The target was a MobA-like NTP transferase domain-containing protein from Eubacteriales, and the sequence used may be just one domain of it. The binder was a nanobody, numbered here sequentially along its chain.

Target sequence: MVRFVVMAAGQATRMGQDKLVLPWKETTVLGHTLQTLLEAITLQKHRSLTASSHSVDTEIYVVARHAIEAYLTEDRIRMFDSFGGVWIQVPTPKPLAETIRYGLQDLNSEVQSIGFLPGDQVGITVPRLAGCLQEVLQNLPDFLVPIVGDKAVSPVFFHRRFVPELLELRGEQGGREVLYRYPDRWRKYPVEASFYQDVDTPEQYDALRVQISKGESSESTTTILKG

Starting nanobody: QVQLQESGGGLVQAGGSLRLSCTASGRTYSIKLMGWFRQAPGKDREFVAAILPSNDITDNAGSVKGRFTISRDNAKNTVYLQMNSLKPEDTAVYYCAALVISRRRTDPFNVYWGQGTQVTVSS

The two are predicted to dock like this:
Amino acid sequence: MVRFVVMAAGQATRMGQDKLVLPWKETTVLGHTLQTLLEAITLQKHRSLTASSHSVDTEIYVVARHAIEAYLTEDRIRMFDSFGGVWIQVPTPKPLAETIRYGLQDLNSEVQSIGFLPGDQVGITVPRLAGCLQEVLQNLPDFLVPIVGDKAVSPVFFHRRFVPELLELRGEQGGREVLYRYPDRWRKYPVEASFYQDVDTPEQYDALRVQISKGESSESTTTILKG
Amino acid sequence: QVQLQESGGGLVQAGGSLRLSCTASGRTYSIKLMGWFRQAPGKDREFVAAILPSNDITDNAGSVKGRFTISRDNAKNTVYLQMNSLKPEDTAVYYCAALVISRRRTDPFNVYWGQGTQVTVSS
């Protein structure tokens, strides 16, 4: 089983507000990121139908500032619940290491890998995220590391054996502190340059919304996976 | 409950084309993904293509990319597999599959299969 931990409890210091509630397409920034995750799980399940058991392969823990109703409509909440989603509300902004610790609560022995997904990673594509998940489920690597060119991007998946090291993190330390201890254990997975896309500043948000409203977003993204 | 009916299989010469259809009936509003699989003699069933009806995101197996196109009809609860530049290696029984959200917490999906349609590509 793979647990997704959606990291949505950080302080929005550069945006001056909680960027995850900002409008994005027909939902919020977080709502879109979650929709992409749910669709990727759906696609991965379809790809695996050949002889697989009906066992549950994924669970979703969202660590967020506000109640789920601040980010999702009732229909989307019902969808999240149908995927066995767990919502963890933390009323104050948390350092990255504390957000990780909240996301790793109540681990059972069936969880073999942890994928960390920033709540604002709006550039993730469904087919590539489904491919990452399928690779983890089939091979259970120490790390599954999405790569754009030579650079690691989220979401990174950690074998369960690294949970003790993740729980030792403090302050603004994150999963990269553990990831970079073991550069020779990475299973690299090529993904599109759009995986870099997040919403960090008002200027980025405004530029991305203008680009999307003109229908030009796909032309501004260079395909990285030609090699 | 969802029921799937495939059609459009048959015999075709290498380099030719076929279009498969899969029509869903029953509680079709609950379908979250539809797609195609194939099973050649003596081999495991393998993924071919999928479409998410909510936003028309598509995916194809690498072996058929550029040759096969999945699409849907907006009114008929039907997905299509347009198969071009067919090769003898494409010979298989083609199955439609649909994923429907389950109410069970232990598995988010119920899976429905069609009966399959034979595609035979002669050399």

The site centred on a target helix bearing Glu39, Thr42, Leu43, Lys45, His46 and Arg47, followed by a loop with Leu49 and Thr50. Met79 and Phe83 offered a hydrophobic patch on one side, and Val126 and Pro127 another. The nanobody met this surface with its CDR loops and part of its framework.

All structures and binding effects here were computed and would need confirming by experiment. Each mutant was built on the running best, the top design up to that point, and compared with it.

## Mutant 1: L52F

Checked in silico, L52F looked like an upgrade in predicted binding. In CDR2, Leu52 had rested against the target's Glu39. Phenylalanine kept that contact and also reached Thr42, Leu43 and Val126, although the binder's Leu99 lost touch with Thr42. The broader ring probably covered nonpolar surface that leucine had left exposed. The swap was carried forward.

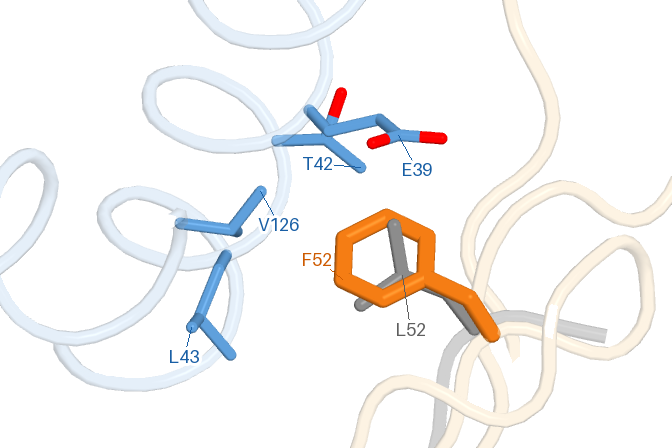
L52F, with the old side chain in gray, the new one in orange, and target residues Glu39, Thr42, Leu43 and Val126 in blue. Only one of the repeated predictions is pictured each time, with dashes for its possible hydrogen bonds; the description keeps to bonds found in a majority of the models.

## Mutant 2: A97Y

Under A97Y, predicted binding was far worse. Ala97, at the base of CDR3, had only grazed the target's His46, and with tyrosine the complex could not be modelled reliably. A light contact need not mean spare room, and the large ring may simply not have fitted. Alanine stayed.

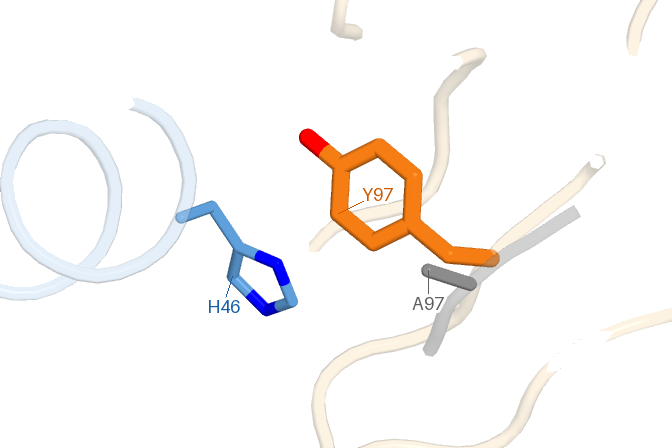
A97Y beside the target's His46.

## Mutant 3: L33I

For L33I, the computed call was improved binding. Both side chains at this CDR1 position lay against the target's Thr42, Leu43 and His46. Nearby, the binder's Ala97 gained a backbone hydrogen bond to His46, while its Phe47 lost contact with that histidine. Isoleucine branches closer to the backbone than leucine, and this change of shape may have let the helix seat better. It joined the running best.

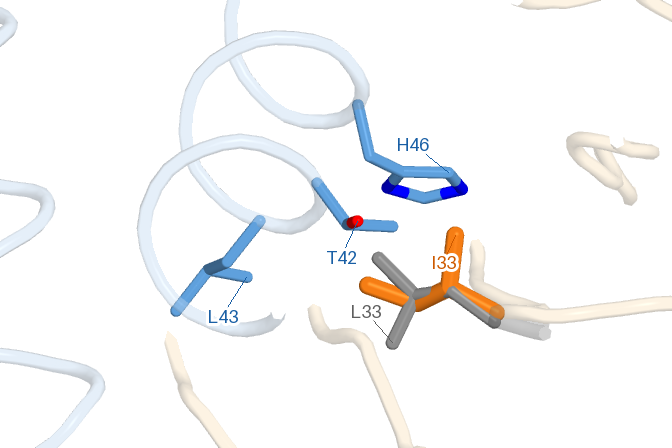
L33I with target residues Thr42, Leu43 and His46.

## Mutant 4: I57F

As a variant of the running best, I57F was predicted to be a weaker binder. Ile57 in CDR2 had leaned on the target's Val126, and phenylalanine added Leu43 and Pro127. The contacts did not explain the loss, but they showed that touching more of the target need not help. Isoleucine was kept.

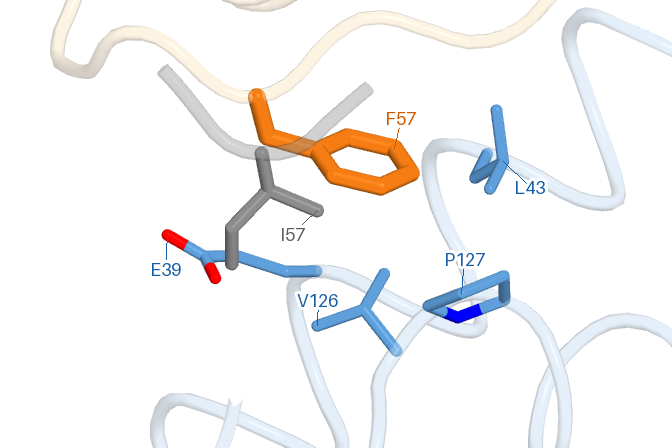
I57F with target residues Glu39, Leu43, Val126 and Pro127.

## Mutant 5: T106P

Judged against the running best, the modelled hold of T106P was neither firmer nor looser. Thr106 in CDR3 had brushed the target's Val56, and proline settled against it more fully. This peripheral contact apparently counted for little, and the swap was not adopted.

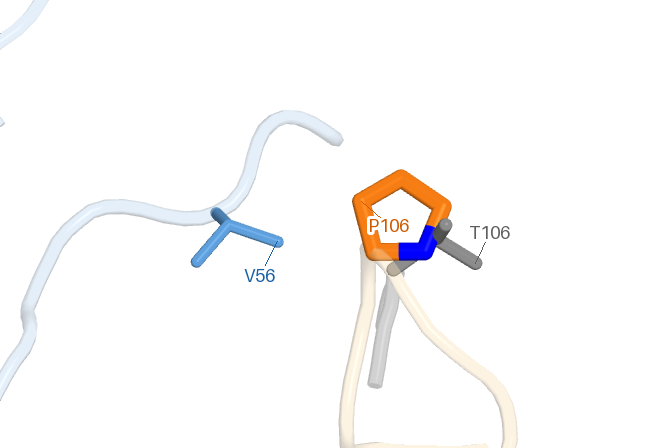
T106P near the target's Val56.

## Mutant 6: I33Y

The I33Y variant was expected to bind far less avidly than the running best. Ile33 had nestled against the target's Thr42, Leu43 and His46, whereas tyrosine gave no trustworthy binding arrangement. A spot that accommodated leucine and isoleucine was probably too tight for a long aromatic side chain with a polar tip. Isoleucine remained.

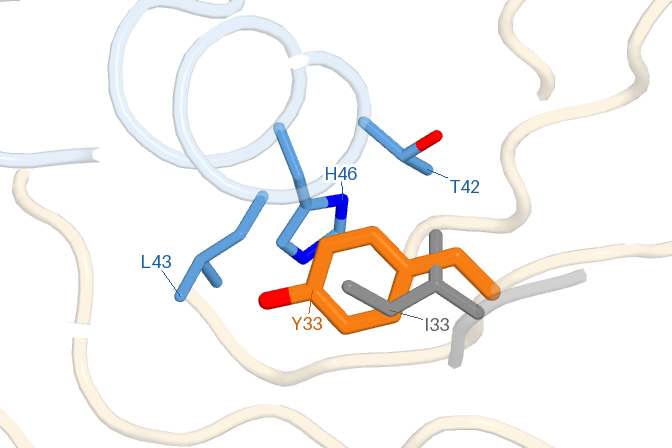
I33Y with the target's Thr42, Leu43 and His46.

## Mutant 7: A50P, I101P and F109Q

Checked in silico, A50P, I101P and F109Q together looked like a large downgrade in predicted binding. Pro50 in CDR2 pressed on the target's Leu43, which alanine had only skimmed. In CDR3, however, Pro101 gave up isoleucine's contacts with Met79 and Phe83, and Gln109 lost phenylalanine's hold on Thr42, Lys45 and Phe83, leaving only faint contacts.

The nanobody shifted, and Ala97 lost its hydrogen bond to the target's His46. Stripping hydrophobic cover from Phe83 was a plausible cause, but no single swap could be blamed. None was kept.

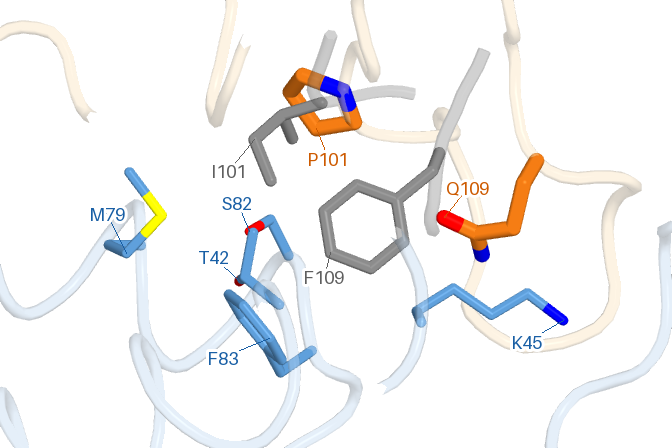
F109Q and I101P with target residues Thr42, Lys45, Met79, Ser82 and Phe83.

## Mutant 8: D59I

Under D59I, computed binding was worse. Asp59 in CDR2 had touched the target's Leu43 and formed a salt bridge with its Arg47. Isoleucine kept Leu43 and reached Leu225 but could not pair with a charge, and the binder's Ile57 came away from Val126. The new hydrophobic contact apparently did not repay these losses, so aspartate stayed.

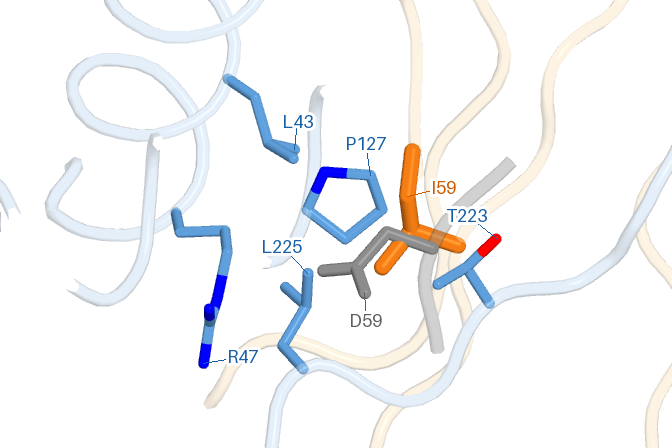
D59I with target residues including Leu43, Arg47 and Leu225.

## Mutant 9: N55S

For N55S, the prediction was unchanged binding. Asn55 in CDR2 had donated a hydrogen bond to the target's Glu39, which the shorter serine scarcely reached. Exposed hydrogen bonds compete with water and often yield little net benefit, as may have been true here. The running best stood.

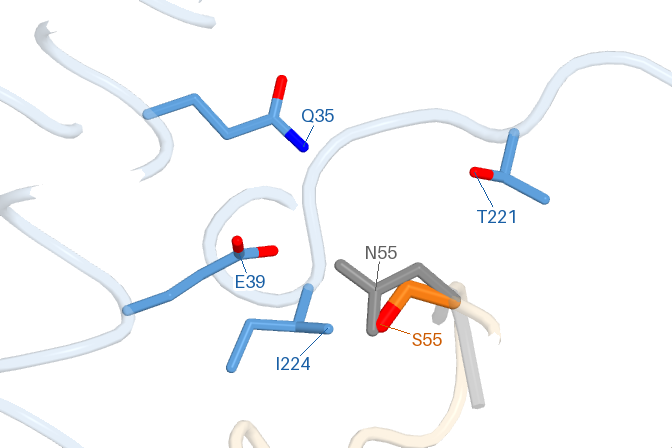
N55S with target residues including Gln35 and Glu39.

## Mutant 10: K32V, M34R and F109H

As a variant of the running best, the combination of K32V, M34R and F109H was predicted to be a much weaker binder. In CDR1, Val32 touched the target's Thr42 where lysine had touched Met79, and Arg34, like methionine, only grazed His46. His109 merely brushed Lys45, losing phenylalanine's contacts with Thr42 and Phe83.

The binder's Ala97 also lost its hydrogen bond, and its Leu99 left the target's His46 and Leu49. A more polar residue at 109 had again accompanied a large loss, though the other swaps may have contributed. All were dropped.

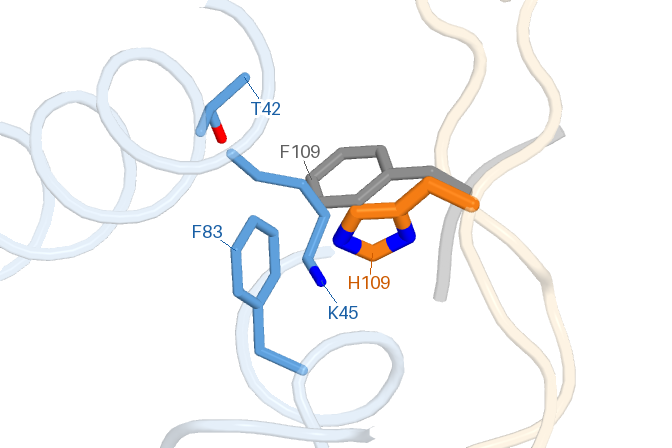
F109H with target residues Thr42, Lys45 and Phe83.

## Mutant 11: R105Y

Judged against the running best, R105Y had an equally firm predicted hold. Arg105 in CDR3 had skimmed the target's Asp81 and Gly84, and tyrosine skimmed Val56 and Gly84. Neither engaged closely, which may be why losing the charge made little difference. Arginine was retained.

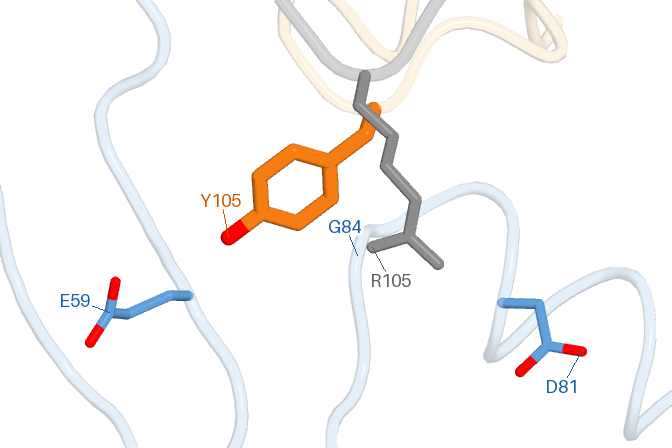
R105Y with the target's Glu59, Asp81 and Gly84.

## Mutant 12: Y29S, K32L and N55S

The variant with Y29S, K32L and N55S was expected to bind more avidly than the running best. In CDR1, position 29 made no lasting target contact as either tyrosine or serine. Leu32 kept lysine's contact with the target's Met79 and added Thr42 and Phe83, while Ser55 again gave up the hydrogen bond to Glu39.

N55S had been neutral alone, and an uncharged leucine suited the hydrophobic patch, so K32L was the likeliest source of the gain. It was not tested alone, however, and Y29S could have acted through loop shape. All three were carried forward.

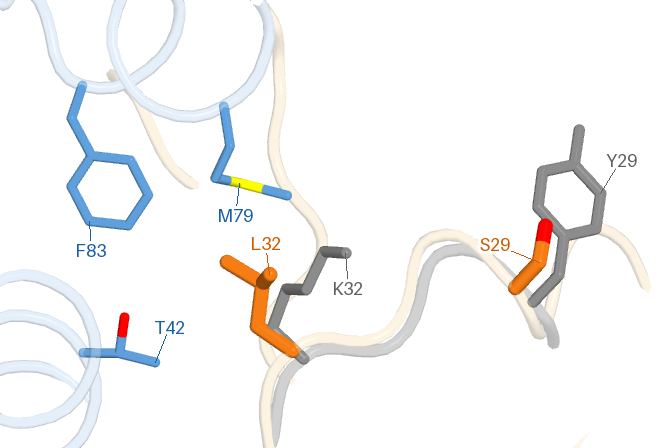
K32L and Y29S, with target residues Thr42, Met79 and Phe83.

## Mutant 13: D107Q

Checked in silico, D107Q looked like a wash for predicted binding. Aspartate and glutamine at this CDR3 position both made only glancing contact with the target's His54 and Val56. The negative charge seemed to matter little there, and the swap was set aside.

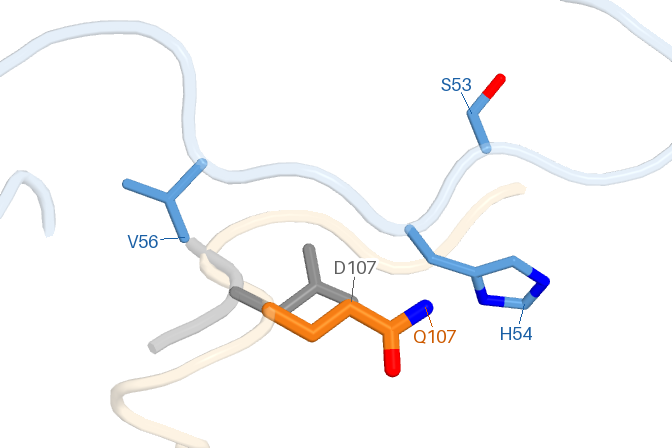
D107Q near target residues Ser53, His54 and Val56.

## Mutant 14: T58L

Under T58L, modelled binding was essentially unaffected. Leucine, like threonine, hardly reached the target's Pro127 from this CDR2 position, and the binder's Phe52 lost contact with Val126. The added hydrophobic bulk apparently had nothing to lie against. Threonine stayed.

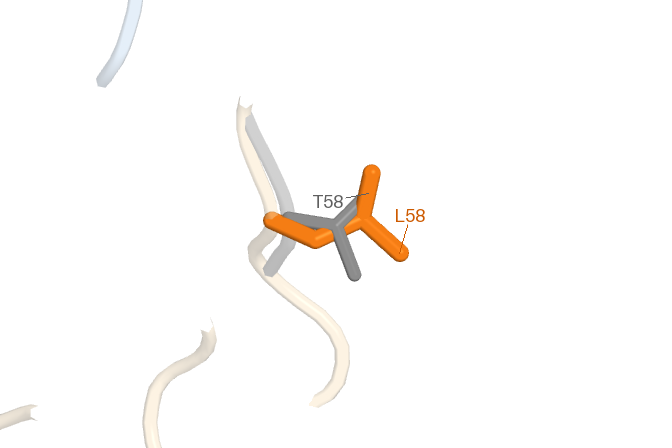
T58L, with no target residue close enough to be drawn.

## Mutant 15: I33A, S55Y and V111L

For I33A, S55Y and V111L together, the computed call was greatly weakened binding. Ile33 had sat against the target's Thr42, Leu43 and His46, Ser55 near its Glu39, and Val111 of CDR3 against its Leu49. The mutant could not be placed on the target with confidence. Alanine may have left a gap over the helix, or the larger residues may have crowded their neighbours, but these effects could not be separated. The set was discarded.

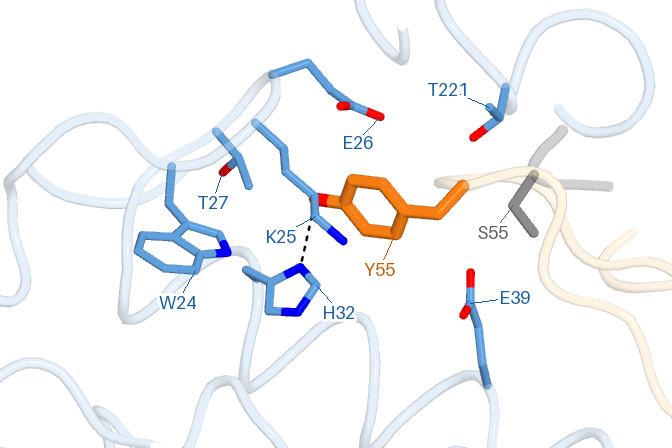
S55Y with target residues including His32, Glu39 and Thr221.

## Mutant 16: I101L

As a variant of the running best, I101L was predicted to be an equally effective binder. Leucine kept isoleucine's contacts with the target's Met79, Ser82 and Phe83, and the binder's Leu99 regained Thr42. Unlike position 33, this spot seemed indifferent to where the side chain branched. Isoleucine was left in place.

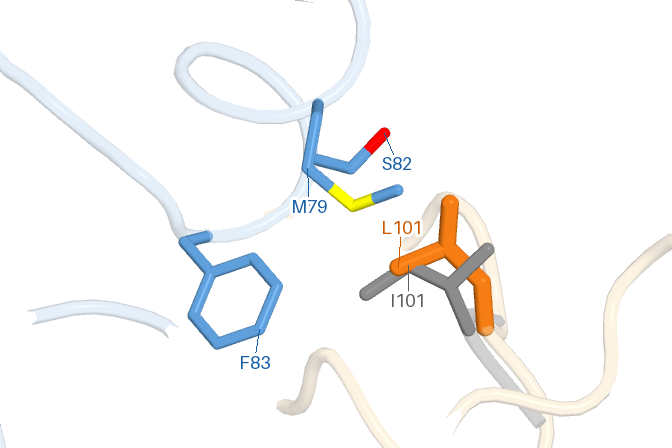
I101L with the target's Met79, Ser82 and Phe83.

## Mutant 17: L99Y

Judged against the running best, the predicted hold of L99Y was looser. Leu99 in CDR3 had lain against the target's Lys45, His46 and Leu49, and tyrosine lost His46. The binder also lost the Ala97 hydrogen bond, Ile101's contact with Phe83 and Phe109's with Thr42. The bulkier ring probably nudged CDR3 out of place, and leucine was kept.

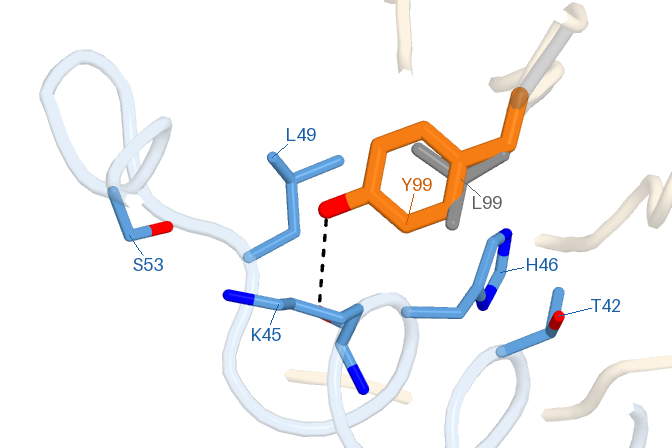
L99Y with target residues including Lys45, His46 and Leu49.

## What this target wants

The best design was mutant 12, carrying Y29S, K32L, L33I, L52F and N55S. Its interface was modelled with confidence, and its predicted binding was far better than that of the starting nanobody.

Final nanobody: QVQLQESGGGLVQAGGSLRLSCTASGRTSSILIMGWFRQAPGKDREFVAAIFPSSDITDNAGSVKGRFTISRDNAKNTVYLQMNSLKPEDTAVYYCAALVISRRRTDPFNVYWGQGTQVTVSS

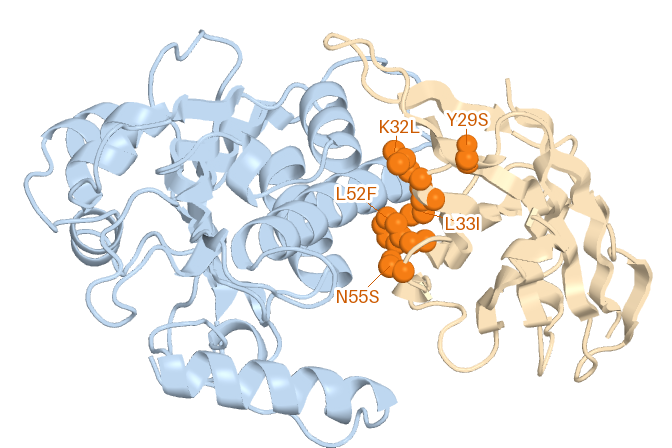
The final complex, with the target in pale blue, the binder in pale orange and side chains that differ from the start as orange spheres.

The predictions favored closely fitted hydrophobic side chains along the target's helix: the binder's Phe52 across Glu39, Thr42, Leu43 and Val126, its Ile33 against Thr42, Leu43 and His46, and its Leu99 against Lys45, His46 and Leu49. The best design covered the target's Met79 and Phe83 patch with Leu32, Ile101 (where leucine served equally well) and Phe109, though positions 32 and 109 were never changed alone. Framework residues Phe37 and Trp113, also in contact with Leu49, went untested.

Among polar features, the models favored keeping the binder's Asp59 paired with the target's Arg47, and a small Ala97 with its backbone hydrogen bond to His46. The hydrogen bond from binder position 55 appeared dispensable, and the single swaps at 58 and 105 to 107 made little difference. The predictions argued against tyrosine at 33, 97 or 99, phenylalanine at 57, a hydrophobic replacement for Asp59 and, less certainly, polar residues at 109.